# Shaping a minibinder for the strand surface of a CobW C-terminal domain

A binder that lies against an exposed set of β-strands has to satisfy two kinds of chemistry at once. On this CobW C-terminal domain-containing protein from Rotaria, nonpolar side chains sit close to acidic and basic ones, so covering the former risks taking water away from the latter. The problem is to fit both with a single surface, here that of an 80-residue minibinder. Nothing below is measured in the laboratory: all structures and effects on binding are computed predictions.

Target sequence: MDIKYITLNSITIELVGEFDFDELDQLIIQILWNEQNTTQEIVRMKGVLCLRNEATYRILQAVGQMYEFISTNENHYDNLRNCFVVIGSNLNQDILIEQFRKCIK

Starting binder sequence: RVFNFFDRPPAASERLVVAESEEEQRRLLEEFVREGRERGYEVRVVEYREEDGRTSYLVFVRRPSEEYWQPVFFDSLRPQ

This is the structural model for those sequences.
Amino acid sequence: MDIKYITLNSITIELVGEFDFDELDQLIIQILWNEQNTTQEIVRMKGVLCLRNEATYRILQAVGQMYEFISTNENHYDNLRNCFVVIGSNLNQDILIEQFRKCIK
Amino acid sequence: RVFNFFDRPPAASERLVVAESEEEQRRLLEEFVREGRERGYEVRVVEYREEDGRTSYLVFVRRPSEEYWQPVFFDSLRPQ
């Protein structure tokens, strides 16, 4: 059981809308720390996202359990959708999409 | 041809380009932008600074017939 049978896969999450920051921040902690005690393991995440009450979009970067939100000077009203690239094992795209959608206001 | 991104709807793995060094990252970025523009894509490059001081790039591409921008991230392997 020590061979390389763990397969990483990648998914994209695209959603229209604006996130509530506190809800999104809590979700990111929850999924990176596997607080739901699932077999899903996220290795890396990148995203571009729009927050409620902010004119410019932010970038999400996550590696392992470390993450950051990076502010940009770019206006999110320029035909952008929220987009996250998630790399990991045992990823469930439908569940992740629904979790992220619940943070959109 | 360096990137499959432009041949059909891209896979998730094609939305994140991780280079072995910052030099390779710059080279891959320049090739991506050149190929995208040659194929008729609108291309916007956003440079940003990570907390460890490294430079990374977010590239938005869109065909003239498309409404929404598609992001592609350009990183390098030496994260802190």
């Amino acid at each position: 059981m020590d061979i390389k049978y763990i397969t990483l896969n990648s998914i994209t999450i695209e959603l229209v809308g604006e996130f509530d920051f506190d809800e999104l921040d809590q979700l990111i902690i929850q999924i990176l720390w596997n607080e739901q005690n699932t077999t899903q393991e996220i290795v890396r995440m990148k995203g571009v996202l729009c927050l409620r009450n902010e004119a410019t979009y932010r970038i999400l970067q996550a590696v392992g359990q470390m993450y950051e939100f990076i502010s940009t000077n770019e206006n999110h009203y320029d035909n952008l959708r929220n987009c996250f690239v998630v790399i990991g094992s045992n990823l469930n795209q439908d569940i992740l999409i629904e979790q992220f959608r619940k943070c959109i206001k | 041809r360096v990137f499959n991104f432009f041949d059909r709807p891209p896979a998730a793995s094609e939305r994140l380009v991780v280079a072995e060094s910052e030099e390779e990252q710059r080279r891959l970025l320049e090739e991506f932008v050149r190929e995208g523009r040659e194929r008729g894509y609108e291309v916007r490059v956003v440079e940003y600074r990570e907390e460890d001081g490294r430079t990374s790039y977010l590239v938005f591409v869109r065909r003239p017939s498309e409404e929404y921008w598609q992001p592609v991230f350009f990183d390098s392997l030496r994260p802190q």

In the starting model, binder L58, F60, P71 and F73 cover a patch that includes target G47, V48, Y57 and I59. Beside it, binder D75 pairs with target R44 and K46, while binder residues 67 to 69 meet the target loop around N79. Each round mutates the incumbent, the best design up to that point.

## Round 1: R15Y, E50T and E51H

Together, R15Y, E50T and E51H are predicted to be helpful. Binder E50, on strand 2, and E51, in the adjoining loop, both start close to the like charge of target E68. The new T50 only grazes the target, giving up a salt bridge to its K46 and a hydrogen bond to its Q61, while H51 makes a backbone hydrogen bond to target E68. In another binder loop, Y15 rests on target T12, where the arginine paired with target E14.

Relief of repulsion may outweigh the lost salt bridges, although no single mutation can take the credit. All three are carried forward in the new incumbent.

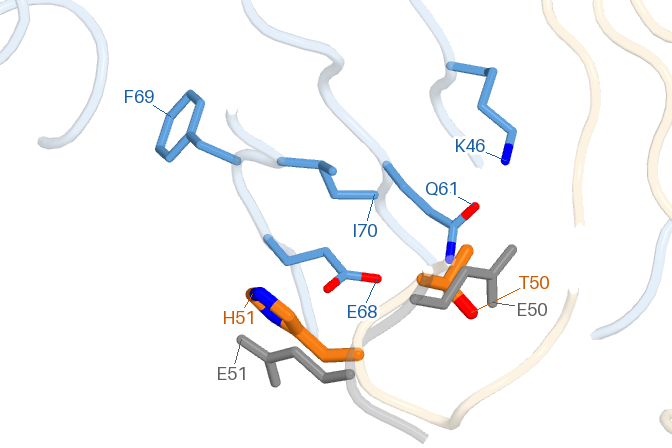
Binder E50T and E51H near target K46, Q61, E68 and I70, with old side chains in gray, new ones in orange and target residues in blue. Each close-up shows one of several predicted models, with close polar atoms joined by dashes; the description keeps to bonds found in a majority of the models.

## Round 2: R49L

R49L is predicted to be harmless, with no clear gain. Arginine and leucine alike only brush target I70 from this strand 2 position, which suggests that it contributes little to the interface. The incumbent keeps R49.

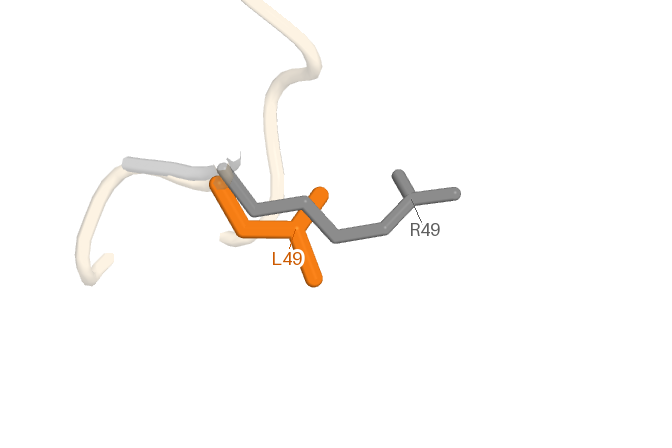
Binder R49L, with no target residue near enough to be drawn.

## Round 3: F73V

With F73V, predicted binding is far weaker. From strand 4, binder F73 lies against target K46, G47 and I59, whereas the valine variant cannot be placed reliably on the target. Glycine leaves room on a strand surface for a large ring, and a short, branched valine probably cannot fill that space. F73 stays.

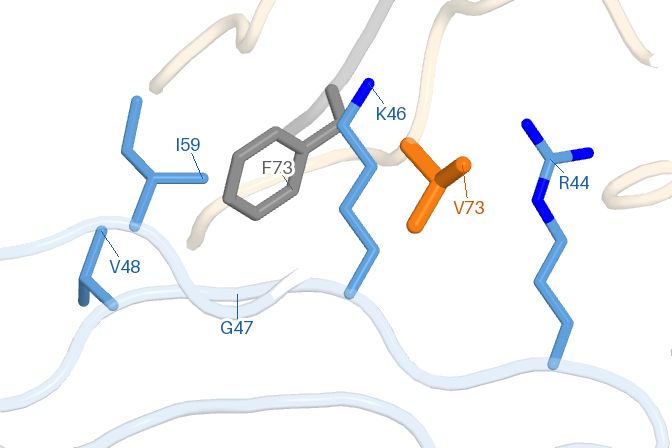
Binder F73V beside target K46, G47, V48 and I59.

## Round 4: F60Y

F60Y is computed to be strongly unfavorable and is discarded. In the incumbent, F60 on strand 3 sits among target V48, Y57, Y77 and L80, but tyrosine keeps only the contacts with Y77 and L80. The two side chains differ by one hydroxyl group, which is costly to bury without a hydrogen-bonding partner. A plausible reading is that it pushes the ring away from the nonpolar surface at target V48.

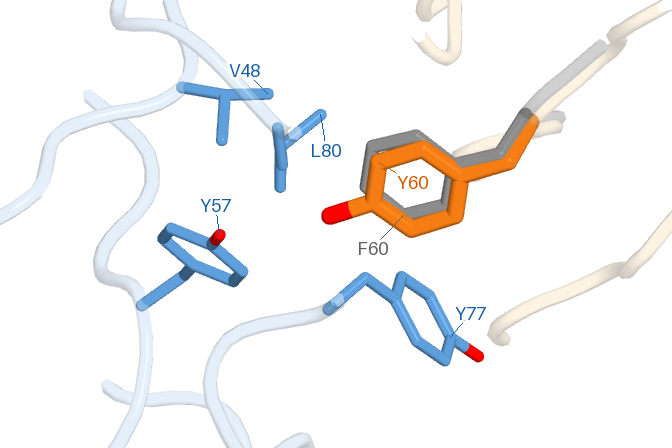
Binder F60Y among target V48, Y57, Y77 and L80.

## Round 5: R44W

The binder mutation R44W is far inferior by the score. This strand 2 arginine rests against target Y77 in the incumbent and pairs with target E74 and D78 in the starting model. The tryptophan variant has no dependable binding geometry, so its contacts offer no explanation. A rigid, neutral ring may suit this acidic neighborhood less well than a flexible cation. The arginine is retained.

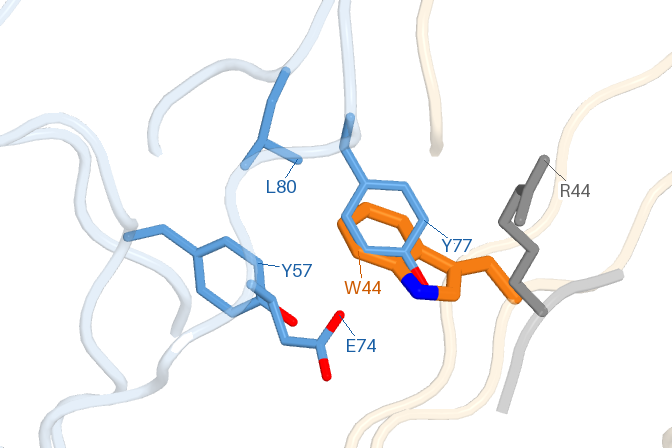
Binder R44W, laid onto the earlier design's pose, with target Y57, E74, Y77 and L80.

## Round 6: E67G, P71Y and F73L

The combination of E67G, P71Y and F73L is predicted to be very harmful. In the incumbent, loop residue E67 scarcely reaches target N79, while on strand 4 P71 covers target V48 and C83 and F73 lies over target G47. The variant's placement is uncertain. Tyrosine may crowd the space that fits a compact proline, and leucine lacks the flat face of phenylalanine, but the effects cannot be separated. None of the three is kept.

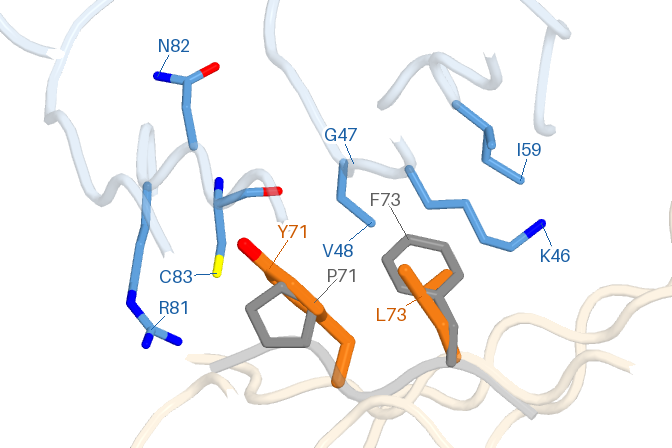
Binder P71Y and F73L with target K46, G47, V48, I59 and C83.

## Round 7: T50E, H51E and W69Y

Predicted binding is much weaker after T50E, H51E and W69Y. The two reversions restore the salt bridge from binder E50 to target K46, but also return binder E51 to the vicinity of target E68. In the binder loop, W69 hydrogen-bonds to the backbone of target D78 and N79, whereas Y69 merely skims target R81.

Renewed repulsion and a loosened loop could both contribute, and new contacts elsewhere, including a hydrogen bond from binder Y15 to target E14, do not compensate. The incumbent stands.

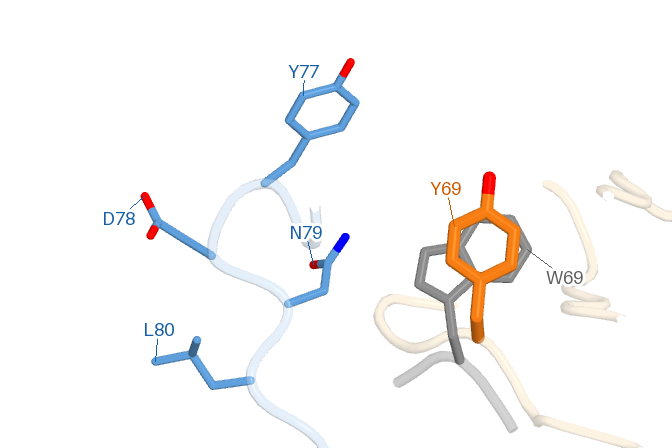
Binder W69Y beside target Y77, D78, N79 and L80.

## Round 8: Y68Q

Y68Q is computed to be unfavorable. Binder Y68, a loop residue, leans on target N79 and R81. Glutamine keeps contact with R81 and adds a hydrogen bond to it, but leaves N79, and the neighboring binder W69 loses its backbone hydrogen bond to that residue. The ring may therefore help hold the two loops in register, and it remains in the incumbent.

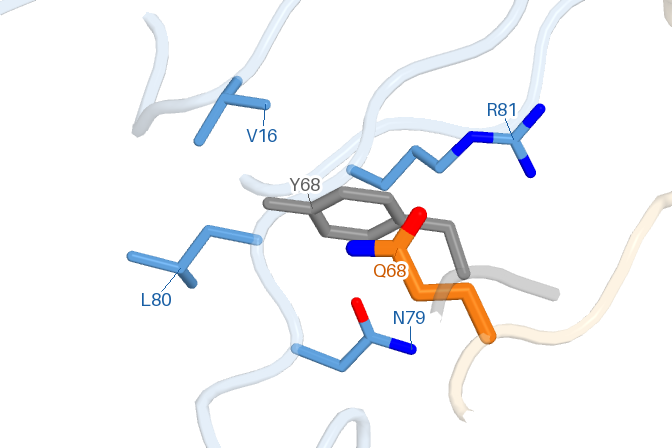
Binder Y68Q with target V16, N79, L80 and R81.

## Round 9: E67Y

The E67Y variant is superior by the score. Where the glutamate in this binder loop hardly meets target N79, tyrosine settles against it, plausibly because a broad ring offers more surface to the asparagine. Elsewhere, binder Y15 gains contact with target V85 and binder L16 with target K46, while binder F73 loses touch with target I59, so the benefit may not be purely local. Y67 is carried forward in the new incumbent.

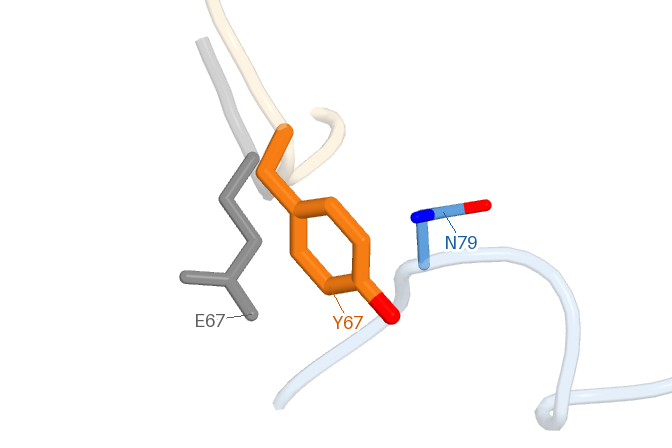
Binder E67Y next to target N79.

## Round 10: L16V, L58H and F73I

Introducing L16V, L58H and F73I is predicted to be severely harmful. All three remove strand residues that contact the target: L16 at target R44 and K46, L58 at target V48, Y57 and I59, and F73 at target K46, G47 and V85. No trustworthy arrangement of the complex emerges. Loss of the ring could suffice, given round 3, although a shorter residue at 16 and a polar one at 58 may add to the damage. The set is rejected.

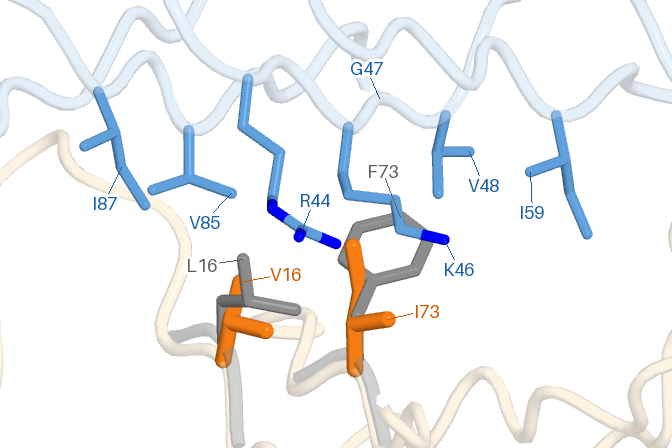
Binder L16V and F73I, laid onto the earlier design's pose, with target R44, K46, G47 and V85.

## Round 11: S13P

S13P leaves predicted binding weaker. The serine, in a binder loop, lightly touches target S10, and proline makes equally faint contact with target T12 and E14. The clearer change is next door, where binder A12 lifts off target S10 and I11. Proline restricts the backbone and may reshape the loop at its neighbor's expense. S13 is kept.

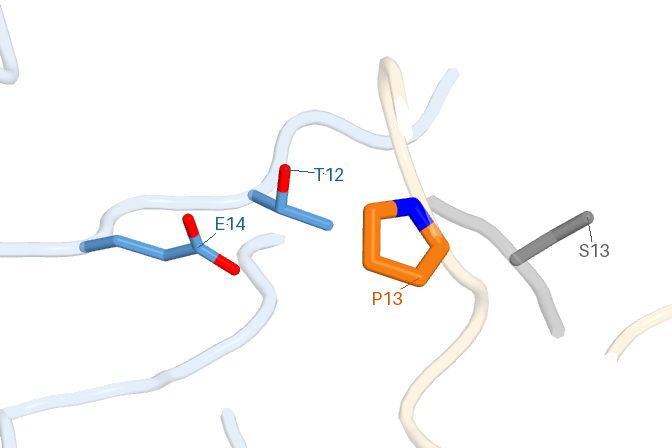
Binder S13P near target T12 and E14, with the old binder laid onto the new pose.

## Round 12: S13L, H51F and L77V

The variant carrying S13L, H51F and L77V is inferior by the score. Among these loop mutations, F51 preserves the backbone hydrogen bond to target E68 and adds packing against target M66 and E68, while V77 loses a marginal contact with target R44. Binder L13 grazes target T12 and E14, and binder A12 again leaves target S10 and I11. The resemblance to round 11 points to position 13 without proving it responsible. The incumbent is unchanged.

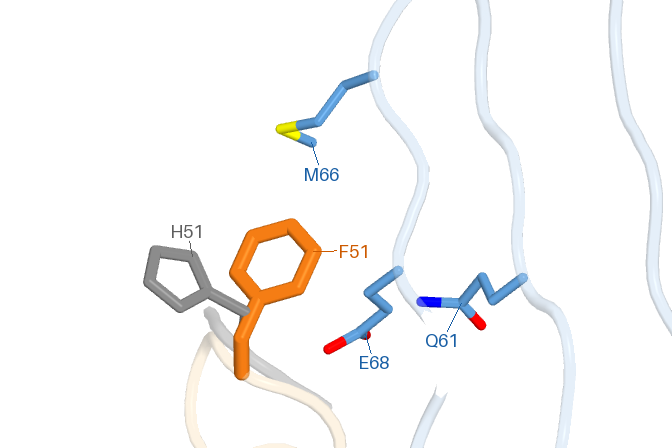
Binder H51F with target Q61, M66 and E68.

## Round 13: D75Q

D75Q is computed to be highly unfavorable. From strand 4, binder D75 forms salt bridges with target R44 and K46, whereas glutamine offers only a hydrogen bond to K46. A neutral amide cannot offset neighboring positive charges, so polarity alone appears insufficient here. The aspartate stays.

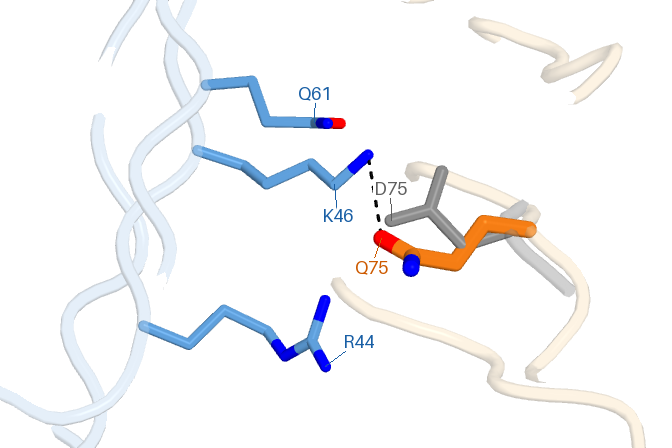
Binder D75Q with target R44, K46 and Q61.

## Round 14: L16M, R44E and R54E

With L16M, R44E and R54E, predicted binding is far weaker. In the incumbent, L16 lies against target R44 and K46, the binder's own R44 pairs with target E74, and R54 on strand 3 just reaches target Q61. The variant cannot be positioned with confidence. Charge reversal at binder position 44 would turn attraction into repulsion, making it a reasonable suspect, but it is not tested alone. All three mutations are dropped.

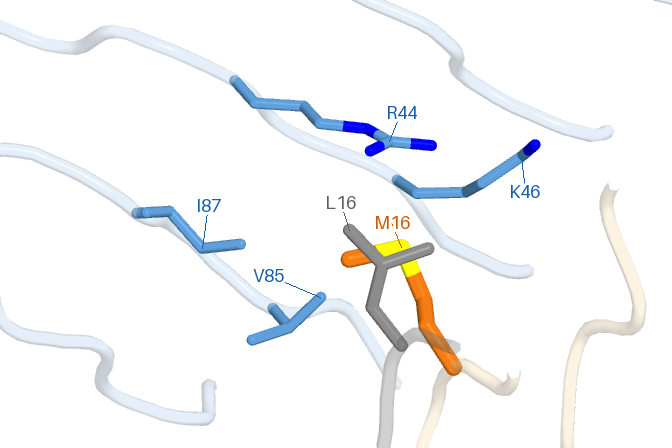
Binder L16M with target R44, K46, V85 and I87.

## Round 15: R54E, L58F and Q70M

Taken together, R54E, L58F and Q70M are predicted to be very harmful. On binder strand 3, E54 has no lasting target contact, and F58 keeps target V48 and I59 but loses Y57. On strand 4, M70 gains packing against target E14 and R81. Meanwhile, binder F60 parts from target L80, and binder Y68 and W69 lose, respectively, their packing and backbone hydrogen bond with target N79. Added bulk may pry the binder from this target loop, though the responsible mutation is unresolved. The incumbent holds.

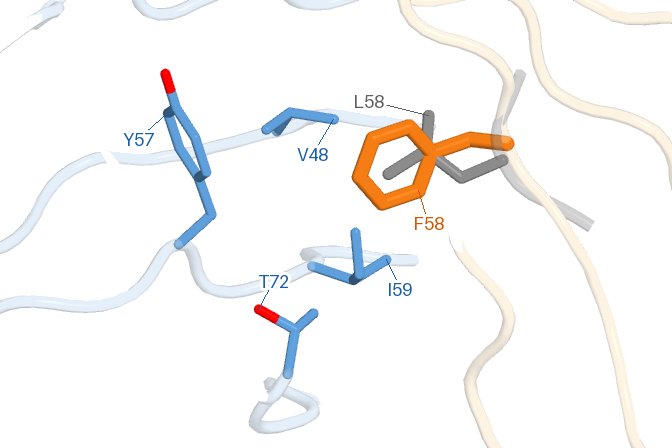
Binder L58F with target V48, Y57, I59 and T72.

## Round 16: Y67M

Y67M is computed to be unfavorable. Methionine makes a backbone hydrogen bond to target N79 in place of the tyrosine's packing, and binder Y15 loses the contact with target V85 gained in round 9. Tyrosine thus outperforms both glutamate and methionine in this loop, consistent with a preference for a ring over a flexible chain, and it is retained.

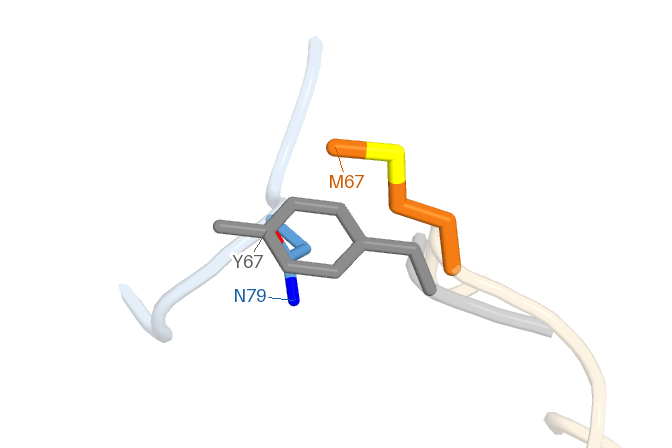
Binder Y67M next to target N79.

## Round 17: S13G, V46F and Q70Y

The design with S13G, V46F and Q70Y is markedly inferior by the score. On binder strand 2, F46 keeps the valine's contact with target E74 and extends to target I59 and T72. Binder G13 and Y70, like the residues they replace, touch the target only faintly. These contacts do not explain so large a loss, for which crowding or greater loop flexibility are only conjectures. The mutations are not adopted.

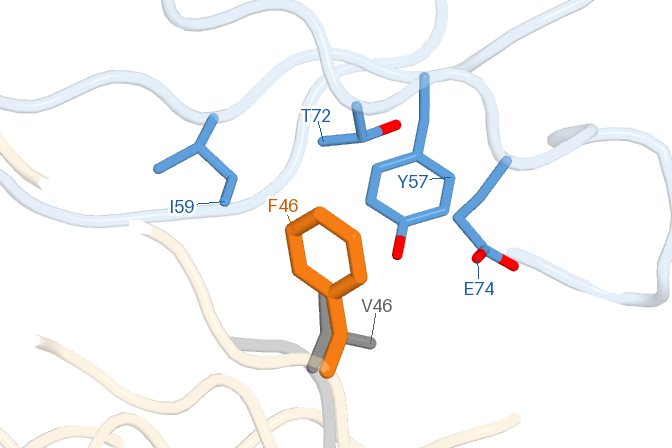
Binder V46F with target Y57, I59, T72 and E74.

## Round 18: D75E

D75E leaves predicted binding about the same. Glutamate maintains the salt bridges to target R44 and K46, although binder Y48 loses its hydrogen bond to the same lysine. Since the similarly sized glutamine fares so poorly, negative charge appears to matter more than length at this position. With no clear gain, the incumbent keeps D75.

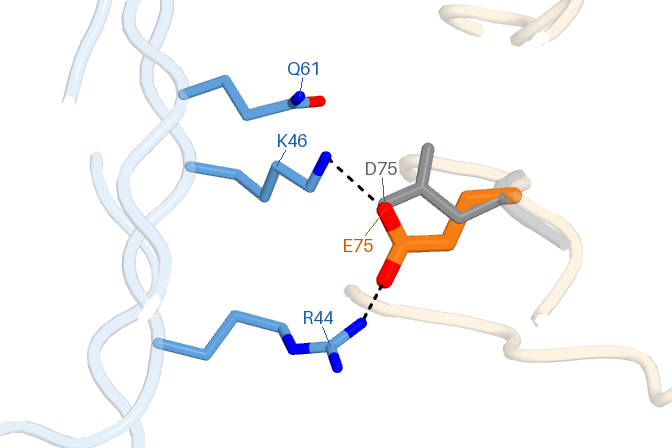
Binder D75E with target R44, K46 and Q61.

## The resulting design

The best design overall is the one from round 9, carrying R15Y, E50T, E51H and E67Y. It is far superior to the start by the score, and its interface is modelled with confidence.

Final binder sequence: RVFNFFDRPPAASEYLVVAESEEEQRRLLEEFVREGRERGYEVRVVEYRTHDGRTSYLVFVRRPSEYYWQPVFFDSLRPQ

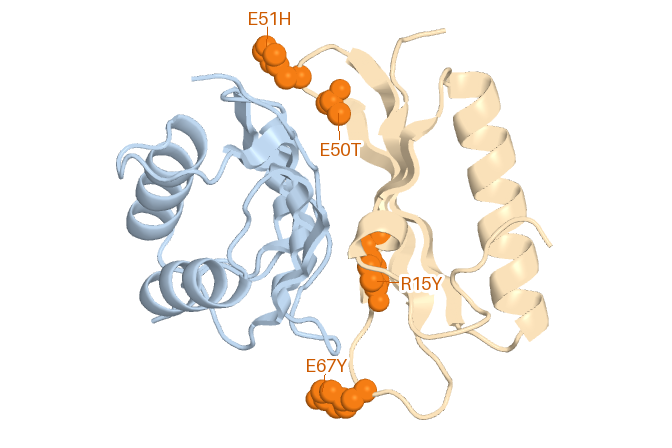
The whole final complex, with the target in pale blue, the binder in pale orange and side chains that differ from the start as orange spheres.

## What the target asks of a binder

The predictions favor a closely fitted nonpolar center, with binder F73 over target K46 and G47, and binder F60 against target V48, Y57 and L80. Shrinking the first to valine or adding a hydroxyl to the second is very costly. Binder L16, L58 and P71 extend this packing and seem best left alone, although they are changed only alongside other mutations.

Around that center, the predictions favor complementary charge: an acid of either length at binder position 75 for target R44 and K46, and arginine at binder position 44 near target E74. Non-acidic residues at binder positions 50 and 51, near target E68, also appear preferable, on the evidence of combined mutations. At the target's N79 loop, the favored partner is the binder's aromatic run of Y67, Y68 and W69, with the two tyrosines supported by single mutations.

The changes to avoid are those that remove these rings, neutralize binder position 75, or draw binder A12 away from target S10 and I11. Larger side chains also call for caution, since the contacts they add in the models often come with losses elsewhere.